Q: What are the two sequences?

A: The target is actin-related protein 5 from asterids, possibly just one domain of it: MPFISQIQRQSDYHRFPPSVPIVIDNGASYFRIGWAGESEPRIIFRNIVQRPRHKTTGETVTIVGDHDPALLKYFDCTRSGPRSAFDADVVFQFEIMEYILDFAFDRLGADGSEIDHPVLITECPCNPVQSRSKMAELLFETYGVPSVAFGVAAAFSYKYNQKRGICDRNGLAICSGFTTSHVIPTVHIL

The starting binder is a nanobody (VHH): QVQLQESGGGLVQAGGSLRLSCAASGSADDFANNTWYRQAPGKQREWVATMMDEDEKFYASSVEGRFTLSRDNAKNTVYLQMNSLKPEDTAVYYCNLSEGGLRYWGQGTQVTVSS

Modelled complex:
């Protein structure tokens, strides 16, 4: 299924050694994905899915993130507004989350579903164990990731950039936006 | 450099128990994640459970409550305790160790659950 988006697919995915983590800021409003060690995420989009129907054929397509306004000519978007995997700050619809992750890894340049990089992914500080467990199952089962770390975006960005000497004294440039503002000591996977 | 050896598989009746072992040789101490996969004949490999280095454990929903991970660091061995076994659990079980982005696989151990 082609993704209808202005986001260009990255071409350098395979240049990153397997030891370099993929960093995901999975915010309720915005999804950000990139590589550990870089000062900015590679790909940013609204954390939503739409499933409009083609006006003449009735076929449903899946659109991740914002859609091209020209789609209004071909698809009935009035009955199927954007849907989020989130209830407040907690992921609860993992079928939607799977569409989001498929899109994100595809745009990052992965060739298939299997991801051979550690994944660092944000969650709200009070994320229920059940939601974290389901996210872990999705990442391990569907994407085959070698390891996962959960944390808050601000702590990931600051700690990693400080360790590598990349960030300024504030350490918040990567984490600005729609992430949870809580700061919690992160997992040592970095 | 790291080599993994699974053991503890066998034939067991439904409702029974087995304990699988994954012994690592070589150095694989820091931030190593141990994952169990299984594969039944003619099916794709299925994730079973992962133990992370902070004793955080995750289980596939199909095994939650029946399977338990544990670790003996002195023996450099991770265990998968499998209780209340079902015929659907019949598979070759593989141990995977992930360290610094590198993955190491064992040869697998057969688990057969008869009805």
């Amino acid at each position: 299924m082609p993704f209808i988006s202005q986001i260009q697919r990255q071409s350098d995915y395979h240049r990153f050694p397997p030891s370099v983590p993929i960093v995901i800021d999975n915010g309720a409003s915005y999804f950000r994905i990139g590589w550990a060690g870089e000062s900015e995420p590679r790909i940013i989009f609204r954390n939503i899915v739409q499933r409009p129907r083609h006006k003449t054929t009735g076929e449903t397509v899946t659109i991740v993130g914002d859609h091209d306004p020209a789609l209004l000519k071909y698809f009935d978007c009035t009955r199927s507004g954007p849907r989020s995997a989130f209830d407040a700050d907690v992921v609860f619809q993992f079928e939607i989350m799977e569409y989001i992750l498929d899109f994100a890894f595809d745009r990052l340049g992965a060739d298939g579903s299997e991801i051979d990089h550690p994944v660092l992914i944000t969650e709200c500080p009070c994320n229920p164990v059940q939601s974290r467990s389901k996210m872990a199952e999705l990442l391990f089962e569907t994407y085959g990731v070698p390891s996962v770390a959960f944390g808050v975006a601000a702590a990931f960005s600051y700690k990693y950039n400080q360790k590598r000497g990349i960030c300024d004294r504030n350490g918040l440039a990567i984490c600005s936006g729609f992430t949870t503002s809580h700061v919690i000591p992160t997992v040592h996977i970095l | 450099q790291v080599q993994l050896q699974e053991s503890g598989g066998g034939l067991v009746q439904a409702g029974g128990s087995l304990r699988l072992s994954c012994a690592a040789s070589g150095s694989a101490d820091d931030f190593a994640n141990n994952t169990w996969y299984r594969q039944a004949p003619g099916k794709q490999r299925e994730w079973v459970a992962t133990m992370m280095d902070e004793d955080e454990k995750f289980y596939a929903s199909s095994v939650e409550g029946r399977f338990t991970l544990s670790r003996d660091n002195a023996k450099n061995t991770v265990y998968l305790q499998m209780n209340s076994l079902k015929p659907e659990d019949t598979a070759v079980y593989y141990c995977n160790l992930s360290e610094g982005g590198l993955r190491y696989w064992g040869q697998g151990t057969q688990v057969t659950v008869s009805s």

Q: Where do they meet?

A: The site spans a target helix carrying R132, A136, E137, F140 and E141, a strand from S147 to F150, and loops containing D116, G144 and P146. The binder's W47, T50, E56 and F58 face the helix, N33 touches the strand, and S98 and R103 meet the loops. Numbering is sequential along each chain, with no antibody scheme.

All structures and binding effects here are inferred by computation, not observed. Each mutant is built on the best design so far, called the reference, and compared with it.

Q: Which way does S98A shift predicted affinity?

A: Neither way; it is likely unchanged, and the reference stays. In CDR3, the binder's S98 rests against target P146 and hydrogen-bonds to its backbone. Alanine keeps the packing but has no hydroxyl for the bond, while binder F31 picks up a contact with target R164. The bond seems dispensable, or its loss is offset.

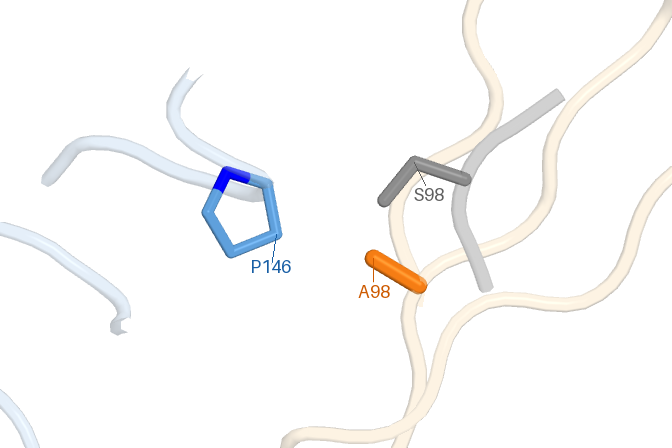
S98A beside target P146, with the old side chain in gray, the new one in orange and target residues in blue. Dashes in these pictures mark polar contacts in a single prediction; some don't hold up in repeat predictions, and the text doesn't count them.

Q: If F31S were made, would binding suffer?

A: No, predicted binding would improve, and this mutant becomes the reference. Neither side chain at this CDR1 position holds a steady contact with the target. Elsewhere, binder E56 loses its salt bridge to target R132, and binder F58 slips off R132 and S133. The contacts don't explain the gain, though serine may suit an exposed spot better than a large hydrophobic ring.

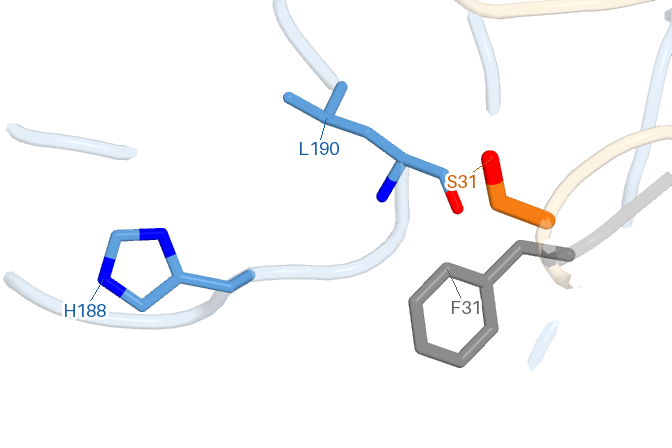
F31S with target H188 and L190.

Q: What is the expected outcome of F58K?

A: Probably much weaker binding, so the edit is dropped. The binder's F58, in CDR2, lies on a nonpolar patch formed by target A136, F140 and F150. With lysine, no reliable bound arrangement emerges. A positive charge is plausibly costly on that patch, especially with target R132 nearby.

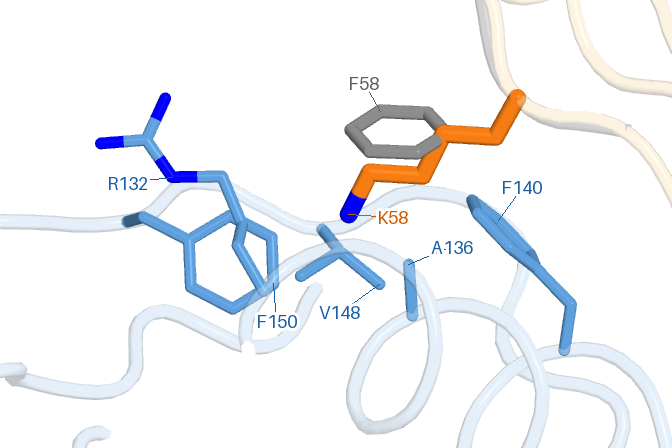
F58K laid onto the reference pose, with target R132, A136, F140, V148 and F150.

Q: Does F58M impair binding?

A: Yes, predicted binding is impaired, and F58 stays. Methionine keeps target A136 and F150 but trades F140 for R132. Binder N33 gains a contact with target S147 and binder W47 with A136, while binder M52 leaves S147 and S61 loses its backbone hydrogen bond to E137. An uncharged chain appears easier to accommodate than lysine, but a flexible one may settle less well than the ring.

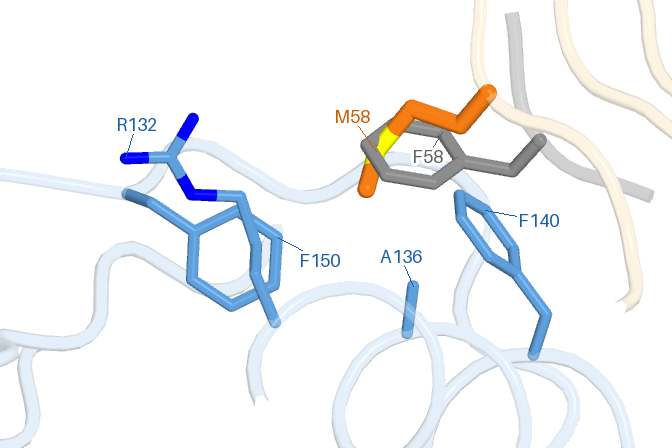
F58M with target R132, A136, F140 and F150.

Q: Is the M52L mutant worse than the reference?

A: Yes, it is predicted to be worse and is set aside. The binder's M52, in CDR2, lies against target S147 and V148 on the strand. Leucine only grazes those residues and F140. Both side chains are hydrophobic, so the shorter, branched shape may simply fit less well in this particular pose.

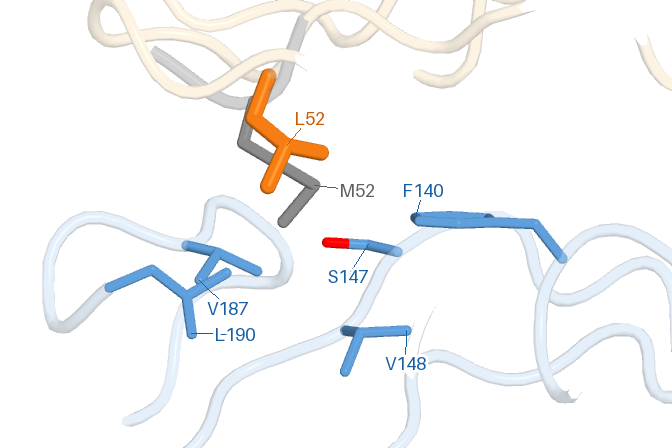
M52L with target F140, S147, V148, V187 and L190.

Q: Suppose the reference acquires N33Q. Which way would binding move?

A: Upward, by prediction, and the edit is carried forward. The binder's N33, in CDR1, only brushes target P146 and S147. Glutamine, one carbon longer, packs against S147 and hydrogen-bonds to the backbone of V148. The added reach probably lets its amide find a polar partner on the strand.

Neighbors adjust too. Binder M52 moves from target S147 to F150, binder F58 exchanges F140 for R132, and the salt bridge from binder E56 to R132 returns.

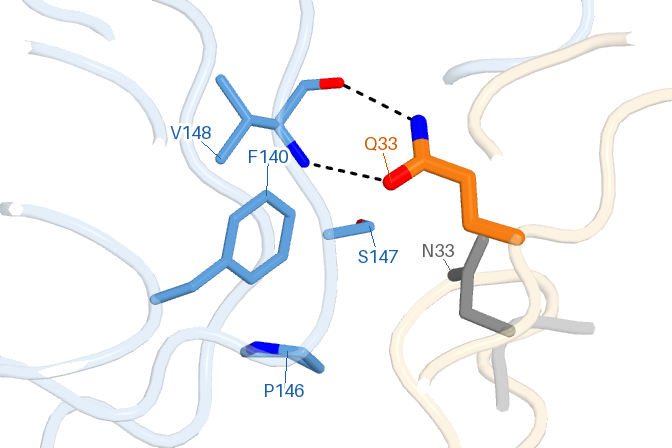
N33Q with target F140, P146, S147 and V148.

Q: In which direction does E56L shift affinity?

A: Sharply downward, in the prediction, so E56 is retained. This CDR2 glutamate pairs with target R132, whereas leucine makes no lasting contact. Leucine can offer the arginine neither a countercharge nor a hydrogen bond. Since F31S came out ahead while losing the same salt bridge, the cost may lie in placing a nonpolar group here.

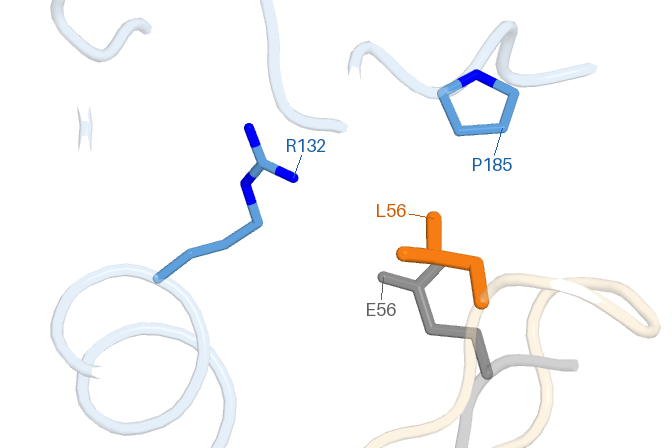
E56L with target R132 and P185.

Q: Would binding suffer with G101V?

A: Yes, it is predicted to suffer badly, and the edit is discarded. The binder's G101, in CDR3, skims target P18, S19, D116 and P118. With valine, the complex cannot be placed with confidence. There may be no room for a branched side chain, or the loop may need a backbone shape that glycine adopts more easily.

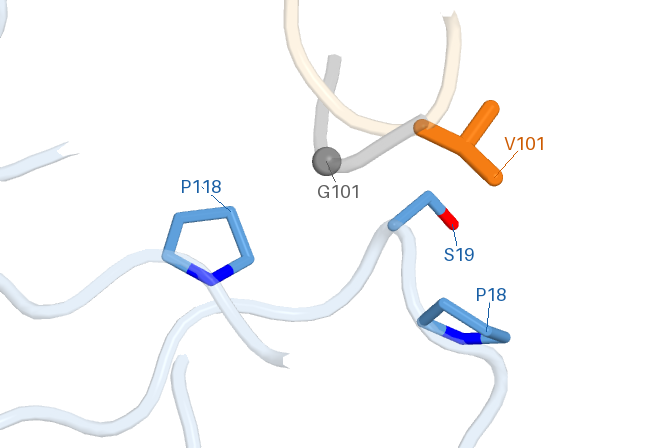
G101V with target P18, S19 and P118.

Q: What outcome is expected from S98R together with R103L?

A: Probably greatly diminished binding; neither edit is kept. Both binder residues lie in CDR3 and flank target P146. S98 bonds to its backbone, while R103 forms a salt bridge with target D116 and a hydrogen bond to the backbone of G144. The mutant has no dependable pose. It adds bulk at one position and removes polar contacts at the other, and this pair alone cannot apportion the blame.

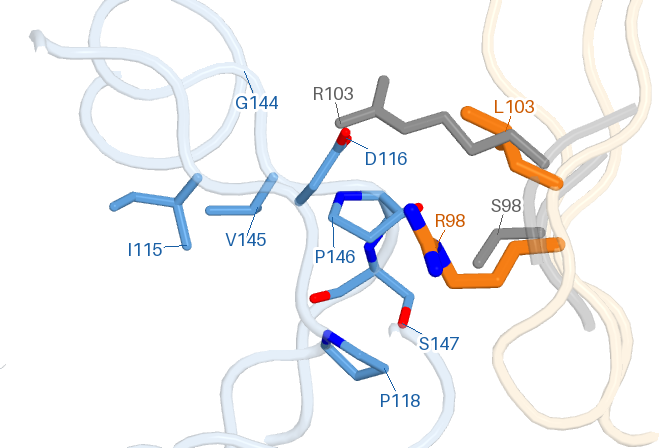
S98R and R103L laid onto the reference pose, with target D116, G144, P146 and their neighbors.

Q: Does S98R alone impair binding?

A: Yes, predicted binding is severely impaired, and the reference stands. Serine's close fit with target P146 gives way to an uncertain pose, even with binder R103 present. Alanine was tolerated without the hydrogen bond, so arginine's size or charge is the likelier problem. This edit could account for the paired result, leaving the effect of R103L unknown.

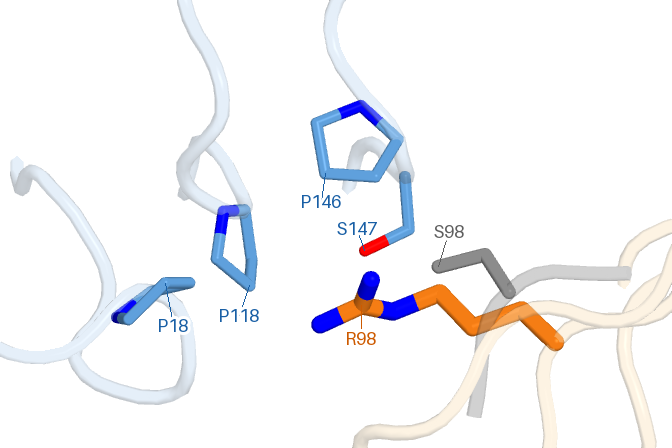
S98R with target P18, P118, P146 and S147.

Q: Is M52L worse on the present reference, which carries Q33?

A: No, here it is predicted to be about equivalent, and M52 stays. The binder's methionine now rests on target V148 and F150, and leucine settles on F140 instead. Earlier, leucine only grazed the surface. The changed surroundings seem to give it an alternative hydrophobic contact, showing that an edit's effect can depend on its background.

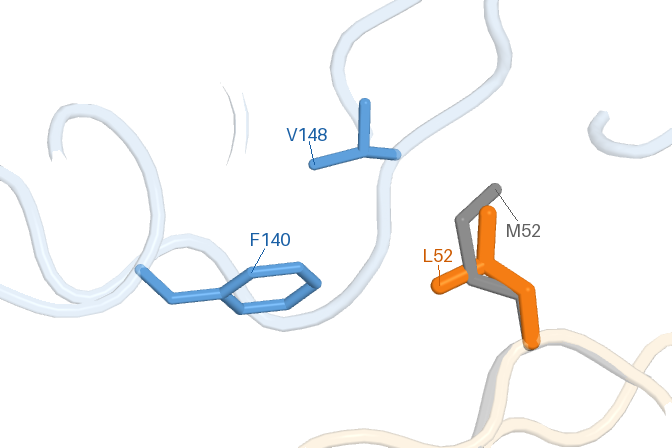
M52L with target F140 and V148, the old binder laid onto the new pose.

Q: If the reference acquired S98L and R103Y, where would binding move?

A: Far downward, most likely, so both are dropped. No trustworthy pose replaces the binder's contacts with target D116, G144 and P146. Leucine may crowd P146, and tyrosine cannot form arginine's salt bridge. Neither edit is isolated, though the result fits a preference for something small at binder position 98.

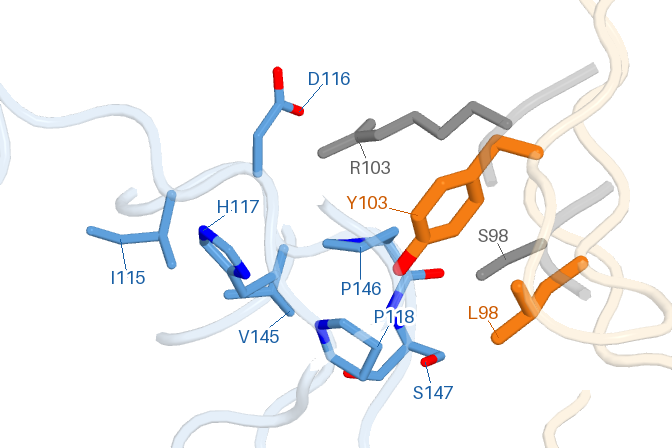
S98L and R103Y laid onto the reference pose, with target D116, P146 and their neighbors.

Q: Which way does G100T shift affinity?

A: Downward; affinity likely drops, and glycine stays. Both residues at this CDR3 position make only glancing contact with target S19, so the contacts offer no explanation. A branched threonine may restrict the loop's backbone without adding anything at the interface.

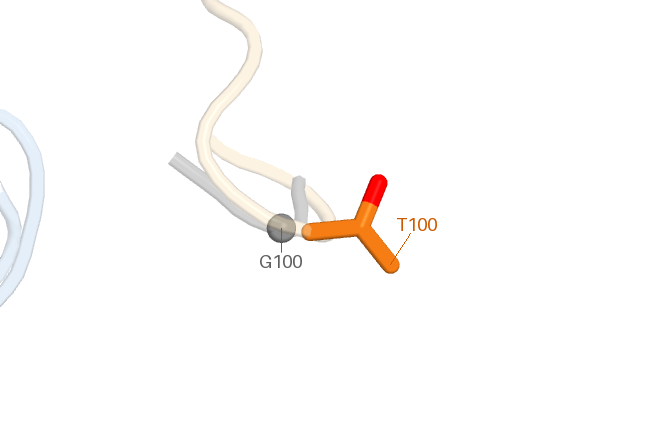
G100T, with no target residue near enough to be drawn.

Q: If E54D were made, would binding suffer?

A: No, it is predicted to improve, making this mutant the reference. The edit shortens a CDR2 side chain while keeping its charge, and neither version steadily touches the target. Binder R45 loses a salt bridge to target E114, and binder M52 loses its contact with F150. These changes don't account for the gain; an effect on loop shape is one possibility.

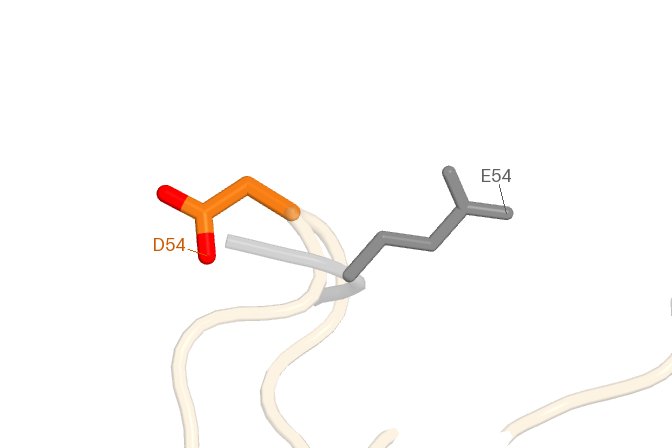
E54D, the old binder laid onto the new pose, with no target residue near enough to be drawn.

Q: What is the expected outcome of E56Q?

A: Probably unchanged binding, and the reference keeps E56. The binder's salt bridge to target R132 becomes a hydrogen bond to the same residue. Set beside the large predicted loss with leucine, this suggests that the position needs a polar partner for the arginine, with the charge itself optional.

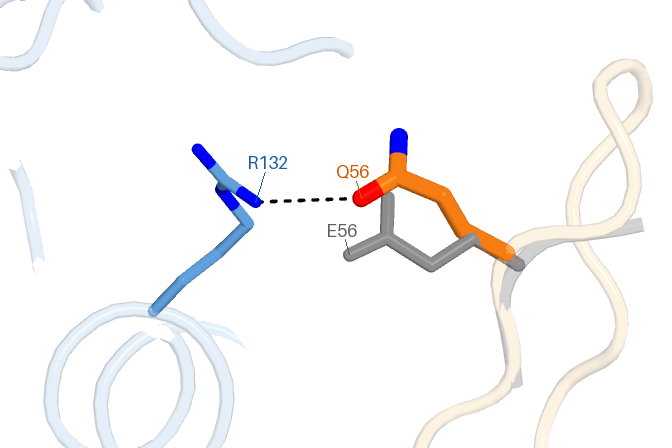
E56Q with target R132.

Q: Do D53N and F58L together impair binding?

A: No, they improve predicted binding, and both enter the reference. In CDR2, the binder's D53 has no steady contact, while the neutral asparagine lightly touches target V148. Binder F58 covers target R132, S133, A136 and F150, but leucine keeps only R132.

Other binder residues take up the nonpolar patch: Y37 meets target F140, W47 meets A136, and M52 regains F150. Binder S61 loses its hydrogen bonds to E137. A compact leucine may let its neighbors close in, or removing the charge near V148 may help. Neither edit appears alone, so neither can take the credit.

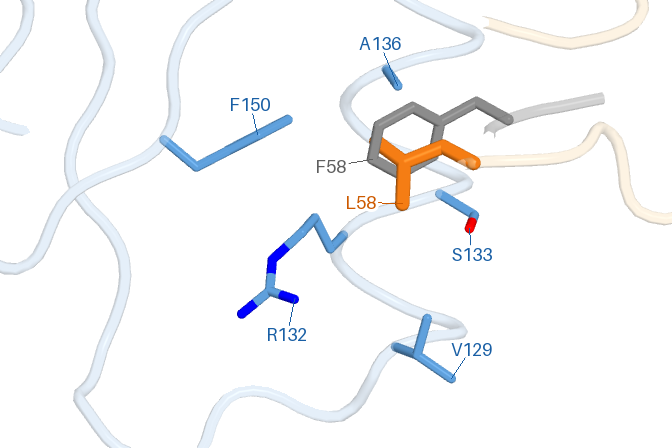
F58L, from the mutant that also carries D53N, with target V129, R132, S133, A136 and F150.

Q: Is the Y59N mutant worse than the reference?

A: No, it is predicted to be about the same, and Y59 is retained. Tyrosine and asparagine at this CDR2 position both just brush target S133. The ring appears to contribute little to the interface.

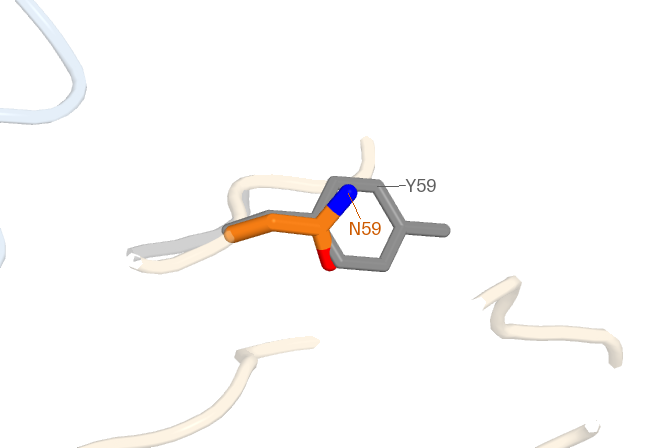
Y59N, with no target residue near enough to be drawn.

Q: Which design is best overall?

A: The one carrying F31S, N33Q, D53N, E54D and F58L. It is predicted to bind far better than the start, with a confidently modelled interface. Its sequence is: QVQLQESGGGLVQAGGSLRLSCAASGSADDSAQNTWYRQAPGKQREWVATMMNDDEKLYASSVEGRFTLSRDNAKNTVYLQMNSLKPEDTAVYYCNLSEGGLRYWGQGTQVTVSS

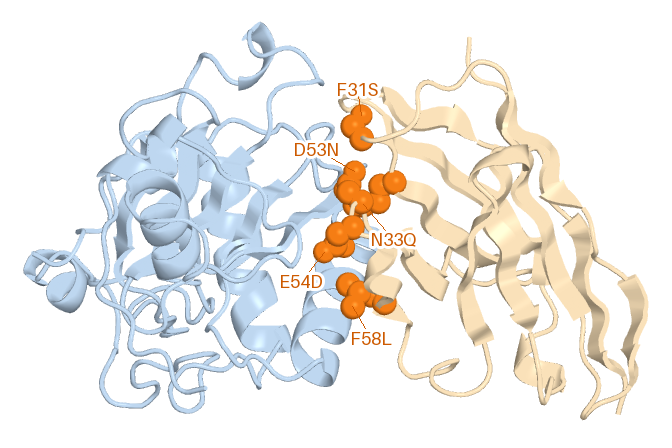
The whole final complex, with the target in pale blue, the binder in pale orange and side chains that differ from the start as orange spheres.

Q: What does this target want from a binder?

A: The predictions favor nonpolar cover for target A136, F140 and F150, supplied by the binder's Y37, W47, T50 and M52, with W47 also making a backbone hydrogen bond to E141. At binder position 33, they favor glutamine, which reaches the backbone of target V148. Target R132 is best met by a polar side chain at 56, glutamate or glutamine, alongside a hydrophobic one at 58: phenylalanine, or leucine when paired with N53.

In CDR3, they favor serine or alanine at 98, against target P146, and glycine at 100 and 101. Binder R103 ends up bridging to target E114 and bonding to the backbones of I115 and G144, so it is sensible to keep, although it is never changed alone. Binder S31 and D54 are favored without direct contacts to explain why.

The predictions argue against lysine or methionine at 58, leucine at 56, arginine at 98, and branched side chains in place of those CDR3 glycines.